The nanobody covered a surface of its target, a DUF2018 domain-containing protein from Campylobacterota, made up of an acidic stretch near the amino terminus, a short loop, and helical faces studded with nonpolar side chains.

Target sequence: MKLFDDDDFMVTSPKENFFAISKTANINIVEMELEKMLERLAVAEKMLEDKGLEEEFDRTYSIMRADVTELENRVNSIFIELVGNIVTQCE

Starting nanobody: QVQLQESGGGLVQAGGSLRLSCAASGRDVAFIIMGWFRQAPGKEREFVAAILWVGSATKYVDSVKGRFTISRDNSKNTVYLEMNSLKPEDTAVYYCGANVIERGPGRPPTMNNYWGQGTQVTVSS

Structure prediction before any mutation:
């Protein structure tokens, strides 16, 4: 676990924090938050299908994978949201 | 917009004990990790101990294991460092640090680090 090696804990990422928290926090809360994320994804995919945007989505995804800066920022924001939700529910 | 206020430092003889406290305040924040660093004169700041704000995980630098204990009181937003069997090499300014998520209505969450001003611990022989 990188967070608890000899590294400076002030040099952590949202992803590292999520995986550290998820190993020791209440498992039911962690699982609930992951399930909610999957539900949101399923709804988003249905909206794309209903609007006929699957091809545009695939193209956009490929573009963002090729230049990862914006994708990484967006993924980090999701990790921040997950960590925040887990921590506030475990308190 | 988090403030960390350390207390409990001072002068103590070798073999003695001190308890440091770090009280945290802020609106619309979730604390993730809190802990302690120290900086001795002429040396780089070094990690001492950290605690996850939820769950049961703690971490210590090898030189303090068995002598120092980190703990937290979530109801007071406070982290503690109980320092026992103190040695002259423990002399340093001790800094409280926190990794937090700041979030509020209508704002995307951000993850930020905060530091206290430090408290001096001096261990005399």
């Amino acid at each position: 676990m990188k967070l608890f090696d000899d590294d400076d804990f002030m040099v952590t990422s949202p992803k590292e924090n999520f995986f550290a928290i998820s190993k020791t926090a209440n498992i039911n809360i962690v699982e609930m938050e992951l399930e909610k994320m999957l539900e949101r994804l399923a709804v988003a995919e249905k909206m794309l299908e209903d609007k006929g945007l699957e091809e545009e989505f695939d193209r956009t995804y490929s573009i963002m994978r090729a230049d990862v800066t914006e994708l990484e920022n967006r993924v980090n924001s999701i990790f921040i949201e997950l960590v925040g939700n887990i921590v506030t529910q475990c308190e | 917009q988090v403030q960390l206020q350390e207390s409990g430092g001072g002068l103590v003889q070798a073999g003695g004990s001190l308890r440091l406290s770090c009280a945290a305040s802020g609106r619309d924040v979730a604390f993730i990790i809190m802990g302690w660093f120290r900086q001795a004169p002429g040396k780089e700041r070094e990690f001492v101990a950290a605690i996850l704000w939820v769950g049961s995980a703690t971490k210590y630098v090898d030189s303090v294991k068995g002598r120092f204990t980190i703990s937290r009181d979530n109801s007071k937003n406070t982290v503690y460092l109980e320092m026992n069997s103190l040695k002259p090499e423990d002399t340093a300014v001790y800094y409280c640090g926190a990794n937090v998520i700041e979030r509020g209505p209508g704002r995307p969450p951000t993850m930020n680090n905060y530091w206290g001003q430090g408290t001096q611990v001096t261990v005399s022989s």

With each chain numbered sequentially, the binder's framework lay against target F9 and M10, while its CDR loops reached target N17, I21, T24 and the helix bearing I80 to V87. All structures were computer models, and all effects on binding were predicted from them, not measured. Each mutant was built on the best design so far, the baseline, and compared with it.

Binding after I33K/I101V/R103F was predicted to be stronger. In CDR1, I33 had only rested against target F9; lysine kept that contact and hydrogen-bonded to the F9 backbone and target T12 and N17, its hydrocarbon stem and charged tip plausibly suiting this mixed site. In CDR3, V101 and F103 met target G84, where the lack of a side chain exposes the helix, and a bond to target N85 was lost. The pose shifted, and the replacements entered the baseline together.

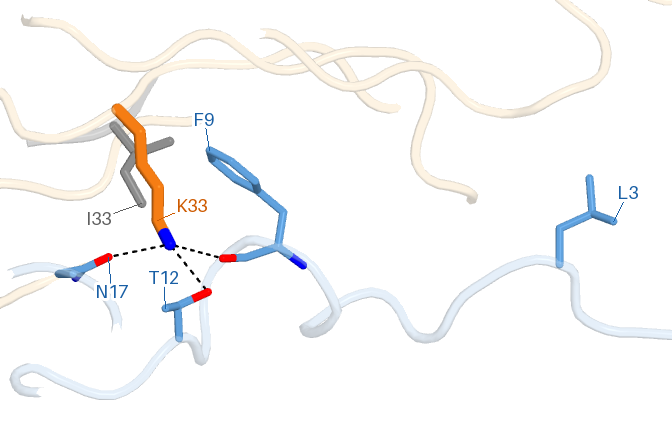
I33K beside target F9, T12 and N17, with the old side chain gray, the new one orange and target residues blue. Only one of the repeated predictions is pictured each time, with dashes for its possible hydrogen bonds; a bond that most other predictions lack is treated as absent in the text.

The prediction for N99L/N112D/N113L was, in a word, neutral. The binder gave up hydrogen bonds from N99 to target N17 and from N113 to the target M10 backbone. In return L99 touched target T12, and L113 target F9, M10 and T12, while D112 made no steady contact. New packing may have offset the lost bonds, and the baseline stood.

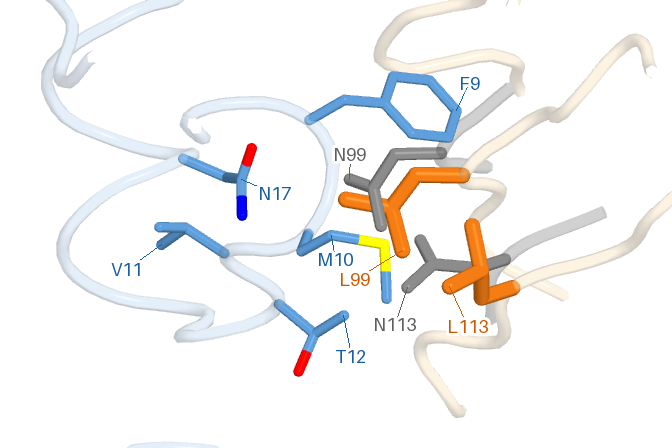
N113L and N99L beside target F9, M10, T12 and N17.

With D28N/N99L/E102V/N113L adopted, the target was expected to be held more tightly, and this became the baseline. The leucines again traded hydrogen bonds for packing, L99 against target T12 and N17, and L113 against target F9 and T12. Binder positions 28, 102 and 112, which distinguished this mutant from the previous one, had no steady target contact, so direct contacts did not explain the difference.

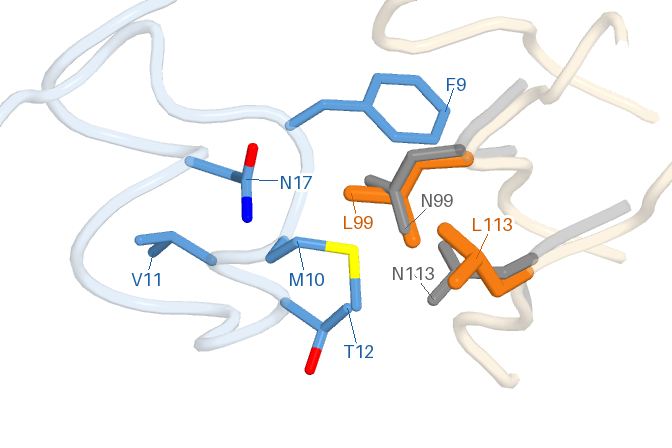
N113L and N99L with target F9 through T12 and N17.

The F103A/P109R/T110W/L113H mutant was predicted to bind far less tightly than the baseline. Trimming binder F103 removed its contact with target G84, and R109 only grazed target I80, where proline had rested on I80 and E81. H113 bonded to the target F9 backbone but left T12. Packing thus thinned on both helix and loop, a likely source of the loss.

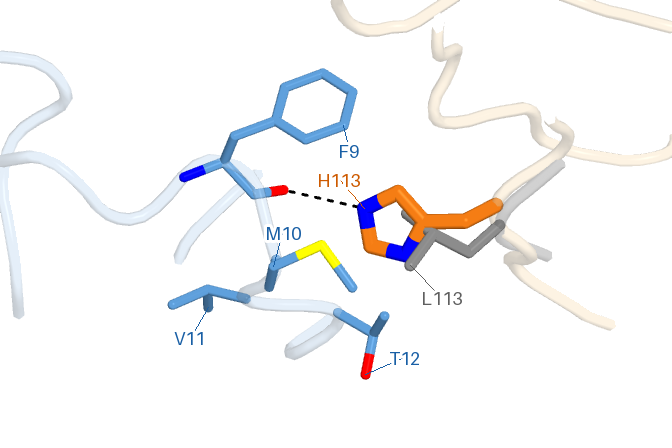
L113H beside target F9, M10, V11 and T12.

The I32V/S56D/L99N/F103R form gripped the target less tightly in the model. The restored N99 bonded to target N17, and the restored R103 bonded to target N85 and formed a salt bridge with E81. However, binder V32 and A30 both lost target V87, and position 99 lost target T12. Polar partners must shed water to pair, which may be why the new bonds did not compensate.

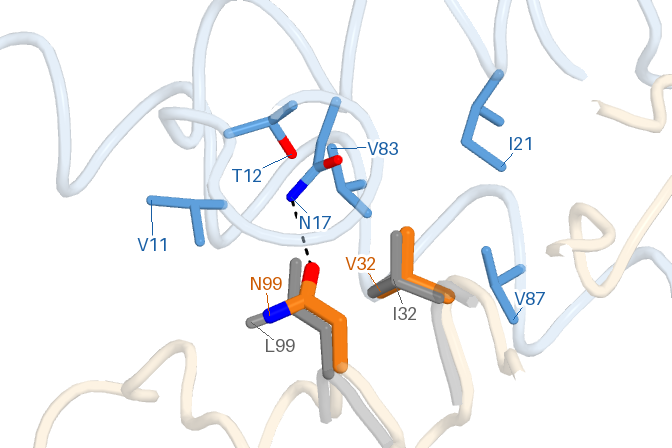
I32V and L99N among target T12, N17, I21, V83 and V87.

I32F/G97S/L99S/L113Y: a worse binder, by prediction. The larger F32 no longer reached target V87, the small S99 only brushed target M10, and Y113 moved to target F4 and V11. As the pose shifted, binder K33 gained a bond to target T12 but lost those to D8, V11 and N17, suggesting a poorer fit around the loop.

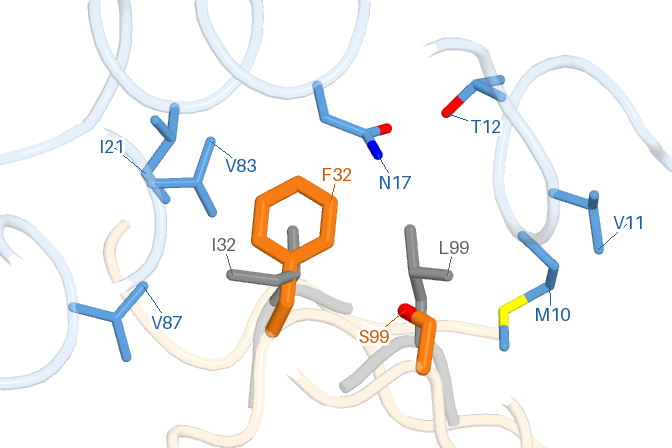
I32F and L99S among target M10, T12, N17, I21 and V87.

Binding after A57V/G97A/L99R/T110V was computed to be weaker. A97 gained contact with target F9, but R99 exchanged leucine's packing on target T12 and N17 for a bond to the M10 backbone, and binder K33 lost its bond to target V11. A second positive charge may have been unwelcome along this loop.

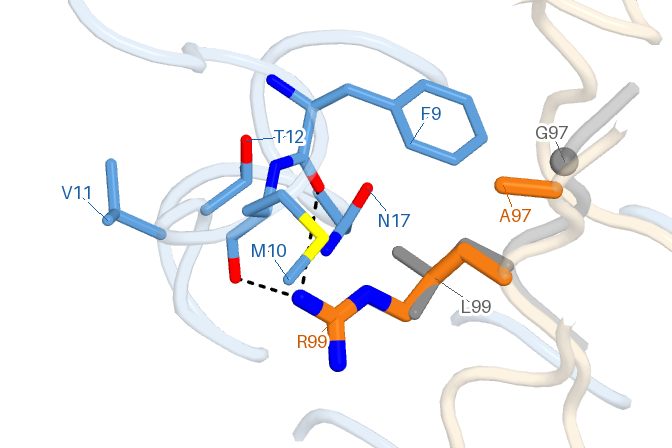
L99R and G97A beside target F9, M10, T12 and N17.

The forecast for T58A/L99V/V101F was, in short, much worse. V99 kept target T12 but fell short of N17. F101 touched the same target residues as valine, I80 and G84, yet binder A30 and F103 lost G84 and binder P109 lost target E81. The bulky ring may have propped its neighbours off the helix.

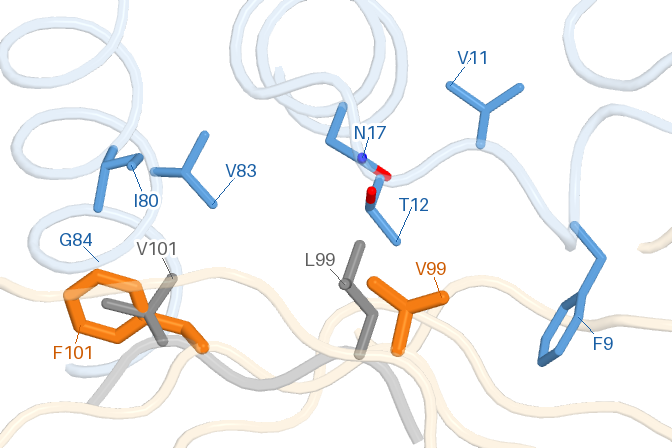
L99V and V101F with target T12, N17, I80 and G84.

Had I32V/K33N/V100A/F103Y been adopted, the predicted hold on the target would have been far weaker. The model found no reliable placement for the binder, so new contacts could not be read. Asparagine, shorter than lysine and uncharged, probably could not reproduce its bonds to target D8, V11 and N17.

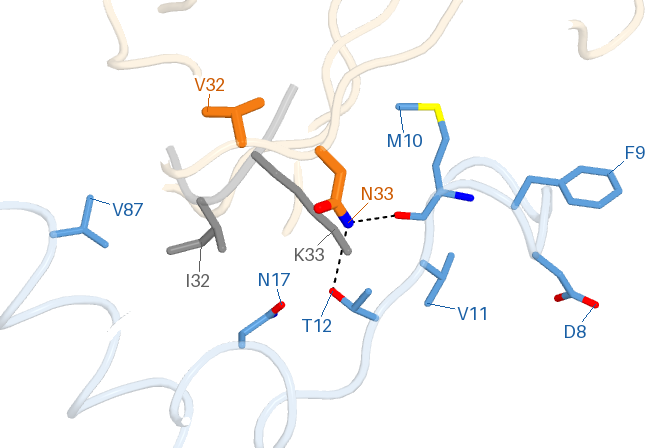
K33N and I32V with target D8, F9, V11, N17 and V87.

The F31N/K33R/K59P/A98L mutant was expected to bind much less tightly than the baseline. R33 kept the charge and bonded to target T12 and N17, but lacked lysine's bonds to the target backbone, perhaps because its broad, flat tip fitted less well. P59 also gave up contact with target D5, and binder L99 came off target T12.

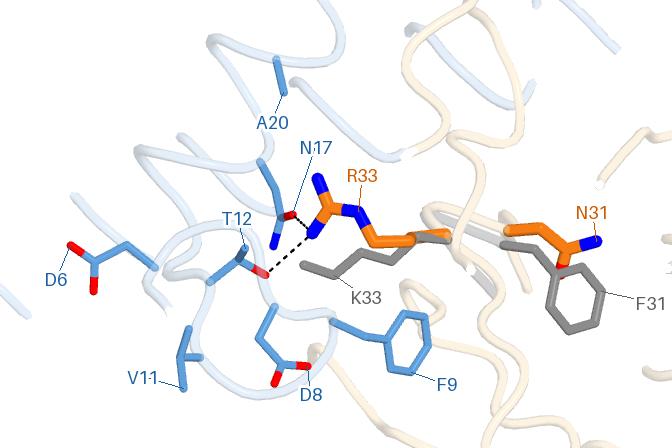
K33R and F31N with target D8, F9, V11, T12 and N17.

The G35Y/G55L/A98F/T110M form had a far looser predicted grip. Both former glycines gained contacts: Y35 pressed on target F9 and bonded to its backbone, and L55 met target T24. Yet binder I32, F37 and L52 lost target N17, F9 and I21, respectively. The added bulk seemed to displace packing that was already useful.

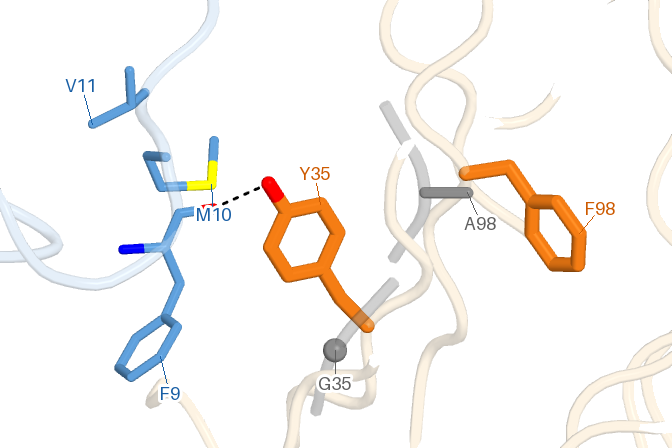
G35Y and A98F beside target F9, M10 and V11.

I32N/L99V/L113I: a much worse binder in the model. Polar N32 lost the nonpolar target residues I21 and V87, while V99 and I113 both slid from target T12 to M10 in a shifted pose. Binder K33 also lost its bonds to the target backbone. Valine and isoleucine branch nearer the main chain than leucine, which may have suited the loop poorly.

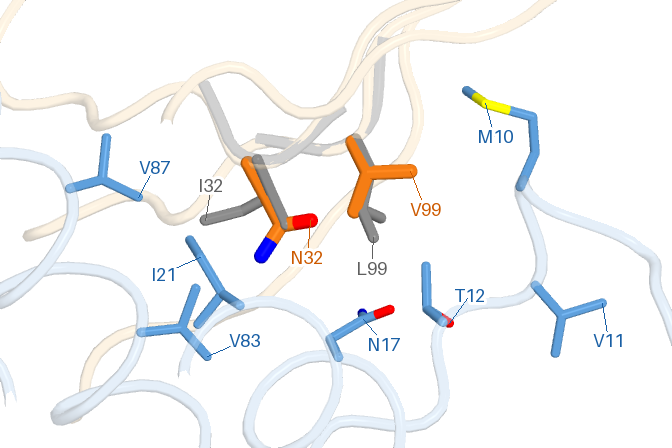
I32N and L99V among target M10, T12, I21, V83 and V87.

Binding after I32V/S56G/A57P/G104H was predicted to be stronger, and the mutant became the baseline. V32 lost target N17 but retained I21, V83 and V87. In CDR2, P57 settled on target T24, and W53 gained target I21 and T24 as binder L52 and V54 withdrew from I21. G56 and H104 made no steady contact. Flexible glycine beside rigid proline may have reshaped CDR2, though no replacement was tested alone.

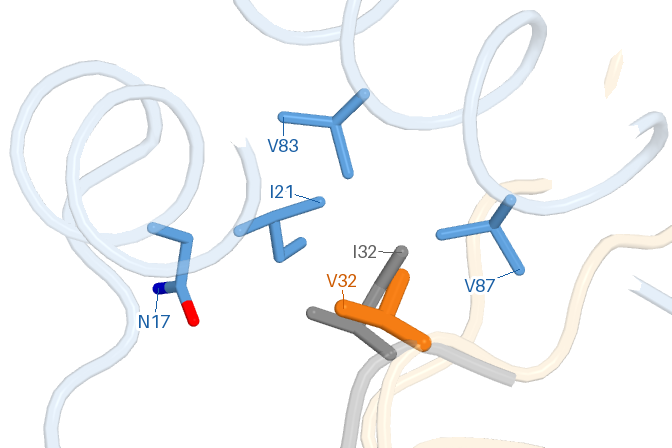
I32V beside target N17, I21, V83 and V87.

The computed verdict on F31Y/V32T/P108R was, briefly, far worse. Threonine is about valine's size, but T32 lost target V83 and V87, as might be expected of a hydroxyl in a nonpolar patch. R108 formed a salt bridge with target E81 while approaching the like charge of target R40, and binder W53 lost target I21 and T24.

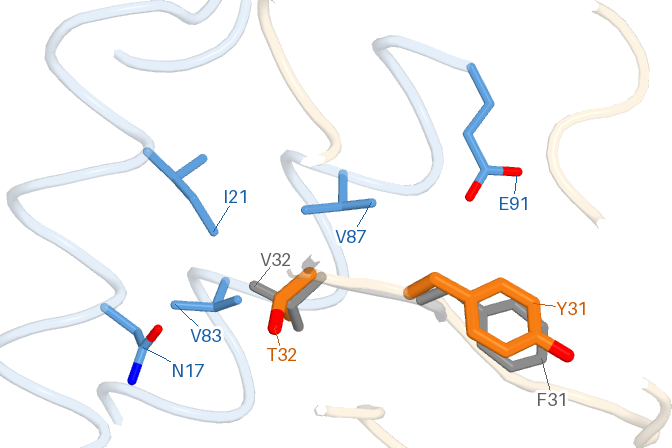
V32T and F31Y with target I21, V83, V87 and E91.

With F31H/A98S/L99I in place, the target was expected to be held more weakly. H31 and S98 remained at the margin of the interface, and I99 merely skimmed target T12, where leucine had packed. Since the two are isomers, shape may have mattered here, although binder V32 and W53 also lost contacts.

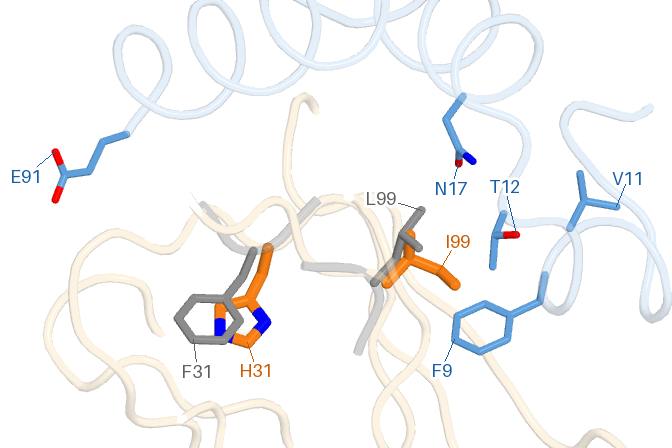
L99I and F31H with target F9, T12, N17 and E91.

The V32Y/K33N/V101Y/P109Y mutant was predicted to bind far less tightly than the baseline. No trustworthy arrangement of the complex emerged. Crowding by tyrosines where compact residues had met the target helices was one plausible cause, and removal of the lysine was another.

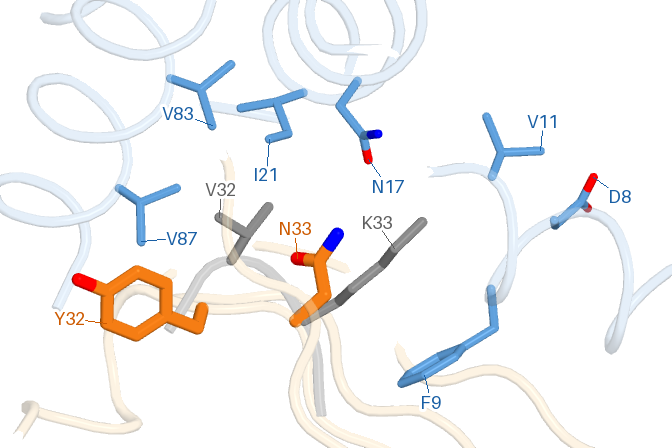
K33N and V32Y laid onto the baseline's pose, with target D8, F9, N17, I21 and V87.

The F31L/K33R/M34W/L113Q form gripped less tightly in the prediction. R33 kept bonds to target F9 and N17 but not to D8 or V11. Q113 bonded to the target M10 backbone in place of leucine's packing, and the pose shifted, with binder F37, L99 and W115 losing contacts. Once more, charge alone did not appear to stand in for lysine.

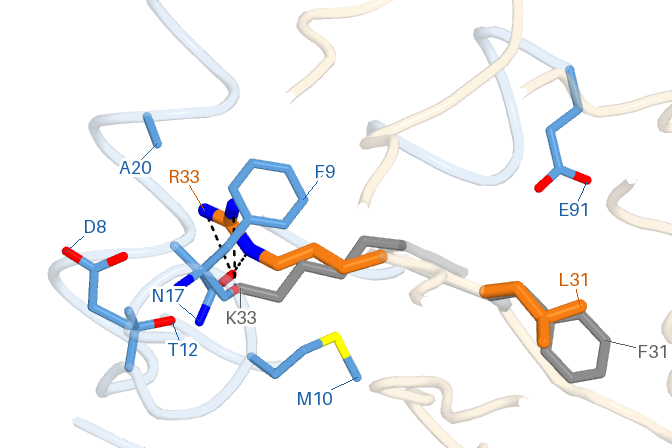
K33R and F31L with target D8, F9, N17 and E91.

K33V/M111N/L113T: a far worse binder, as computed. V33 still touched target F9 but had no side-chain donor for hydrogen bonds. N111 lost target P14 and N17, and T113 lost target F9 and T12. The pose shifted, and the smaller side chains probably sacrificed polar anchoring and nonpolar cover together.

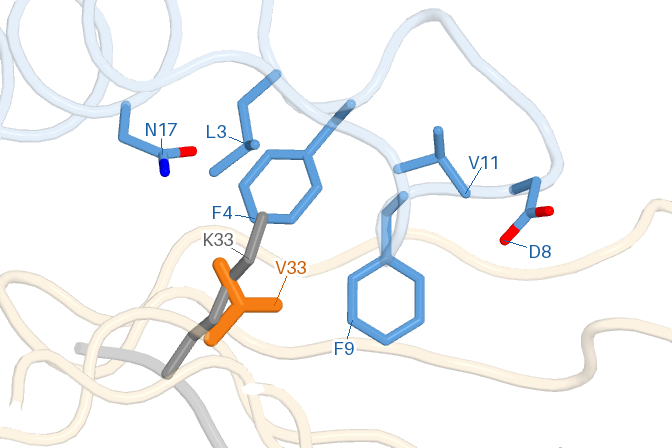
K33V beside target D8, F9, V11 and N17.

Binding after K33L/K59N/P109I was predicted to be much weaker. In a shifted pose, L33 lay against target M10 without lysine's hydrogen bonds, and N59 lost the salt bridges to target D5 and D8. I109 preserved contact with target I80 and E81, leaving the missing lysines as the likelier explanation.

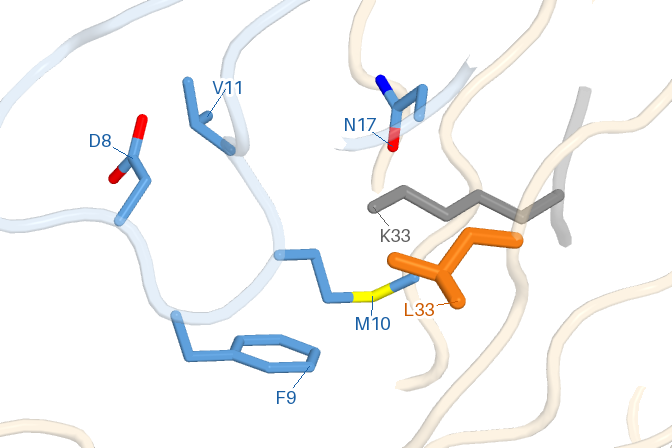
K33L beside target D8, F9, M10, V11 and N17.

The best design carried D28N/I32V/I33K/S56G/A57P/N99L/I101V/E102V/R103F/G104H/N113L. It was predicted to bind far better than the starting nanobody, through a confidently modelled interface.

Final sequence: QVQLQESGGGLVQAGGSLRLSCAASGRNVAFVKMGWFRQAPGKEREFVAAILWVGGPTKYVDSVKGRFTISRDNSKNTVYLEMNSLKPEDTAVYYCGALVVVFHPGRPPTMNLYWGQGTQVTVSS

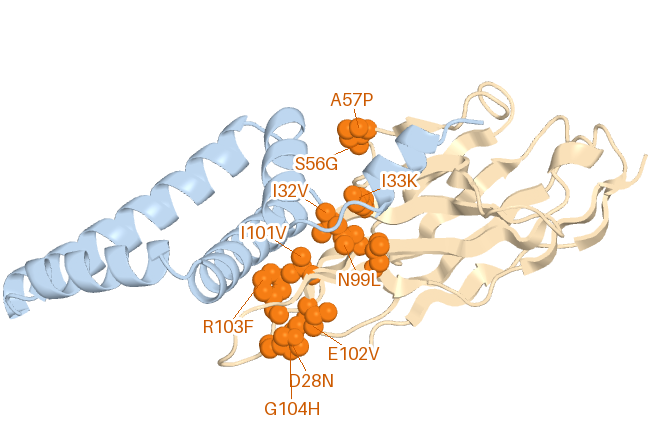
The final complex, with the target pale blue, the binder pale orange and side chains that differ from the start as orange spheres.

Taken together, the predictions favored lysine at binder position 33, lying across target F9 and bonding to target N17 and the backbone of D8, F9 and V11. Every mutant that replaced it fared worse, even with arginine, though always alongside other replacements. Nearby, they favored leucines at binder 99 and 113, which joined framework F37 and W115 in covering target F9, M10 and T12, and a positive charge at binder 59 facing target D5 and D8.

On the helices, the favored design placed a modest aliphatic side chain at binder 32 against target I21, V83 and V87. Binder V101, F103, P109 and M111 supplied nonpolar contact around target I80 and G84, while binder W53 and P57 covered target T24. The predictions disfavored mutants with polar residues at binder 32, 99, 111 or 113, aromatic rings at 32 or 101, or bulk at 35 and 98. New hydrogen bonds and salt bridges seldom paid when established packing was lost with them.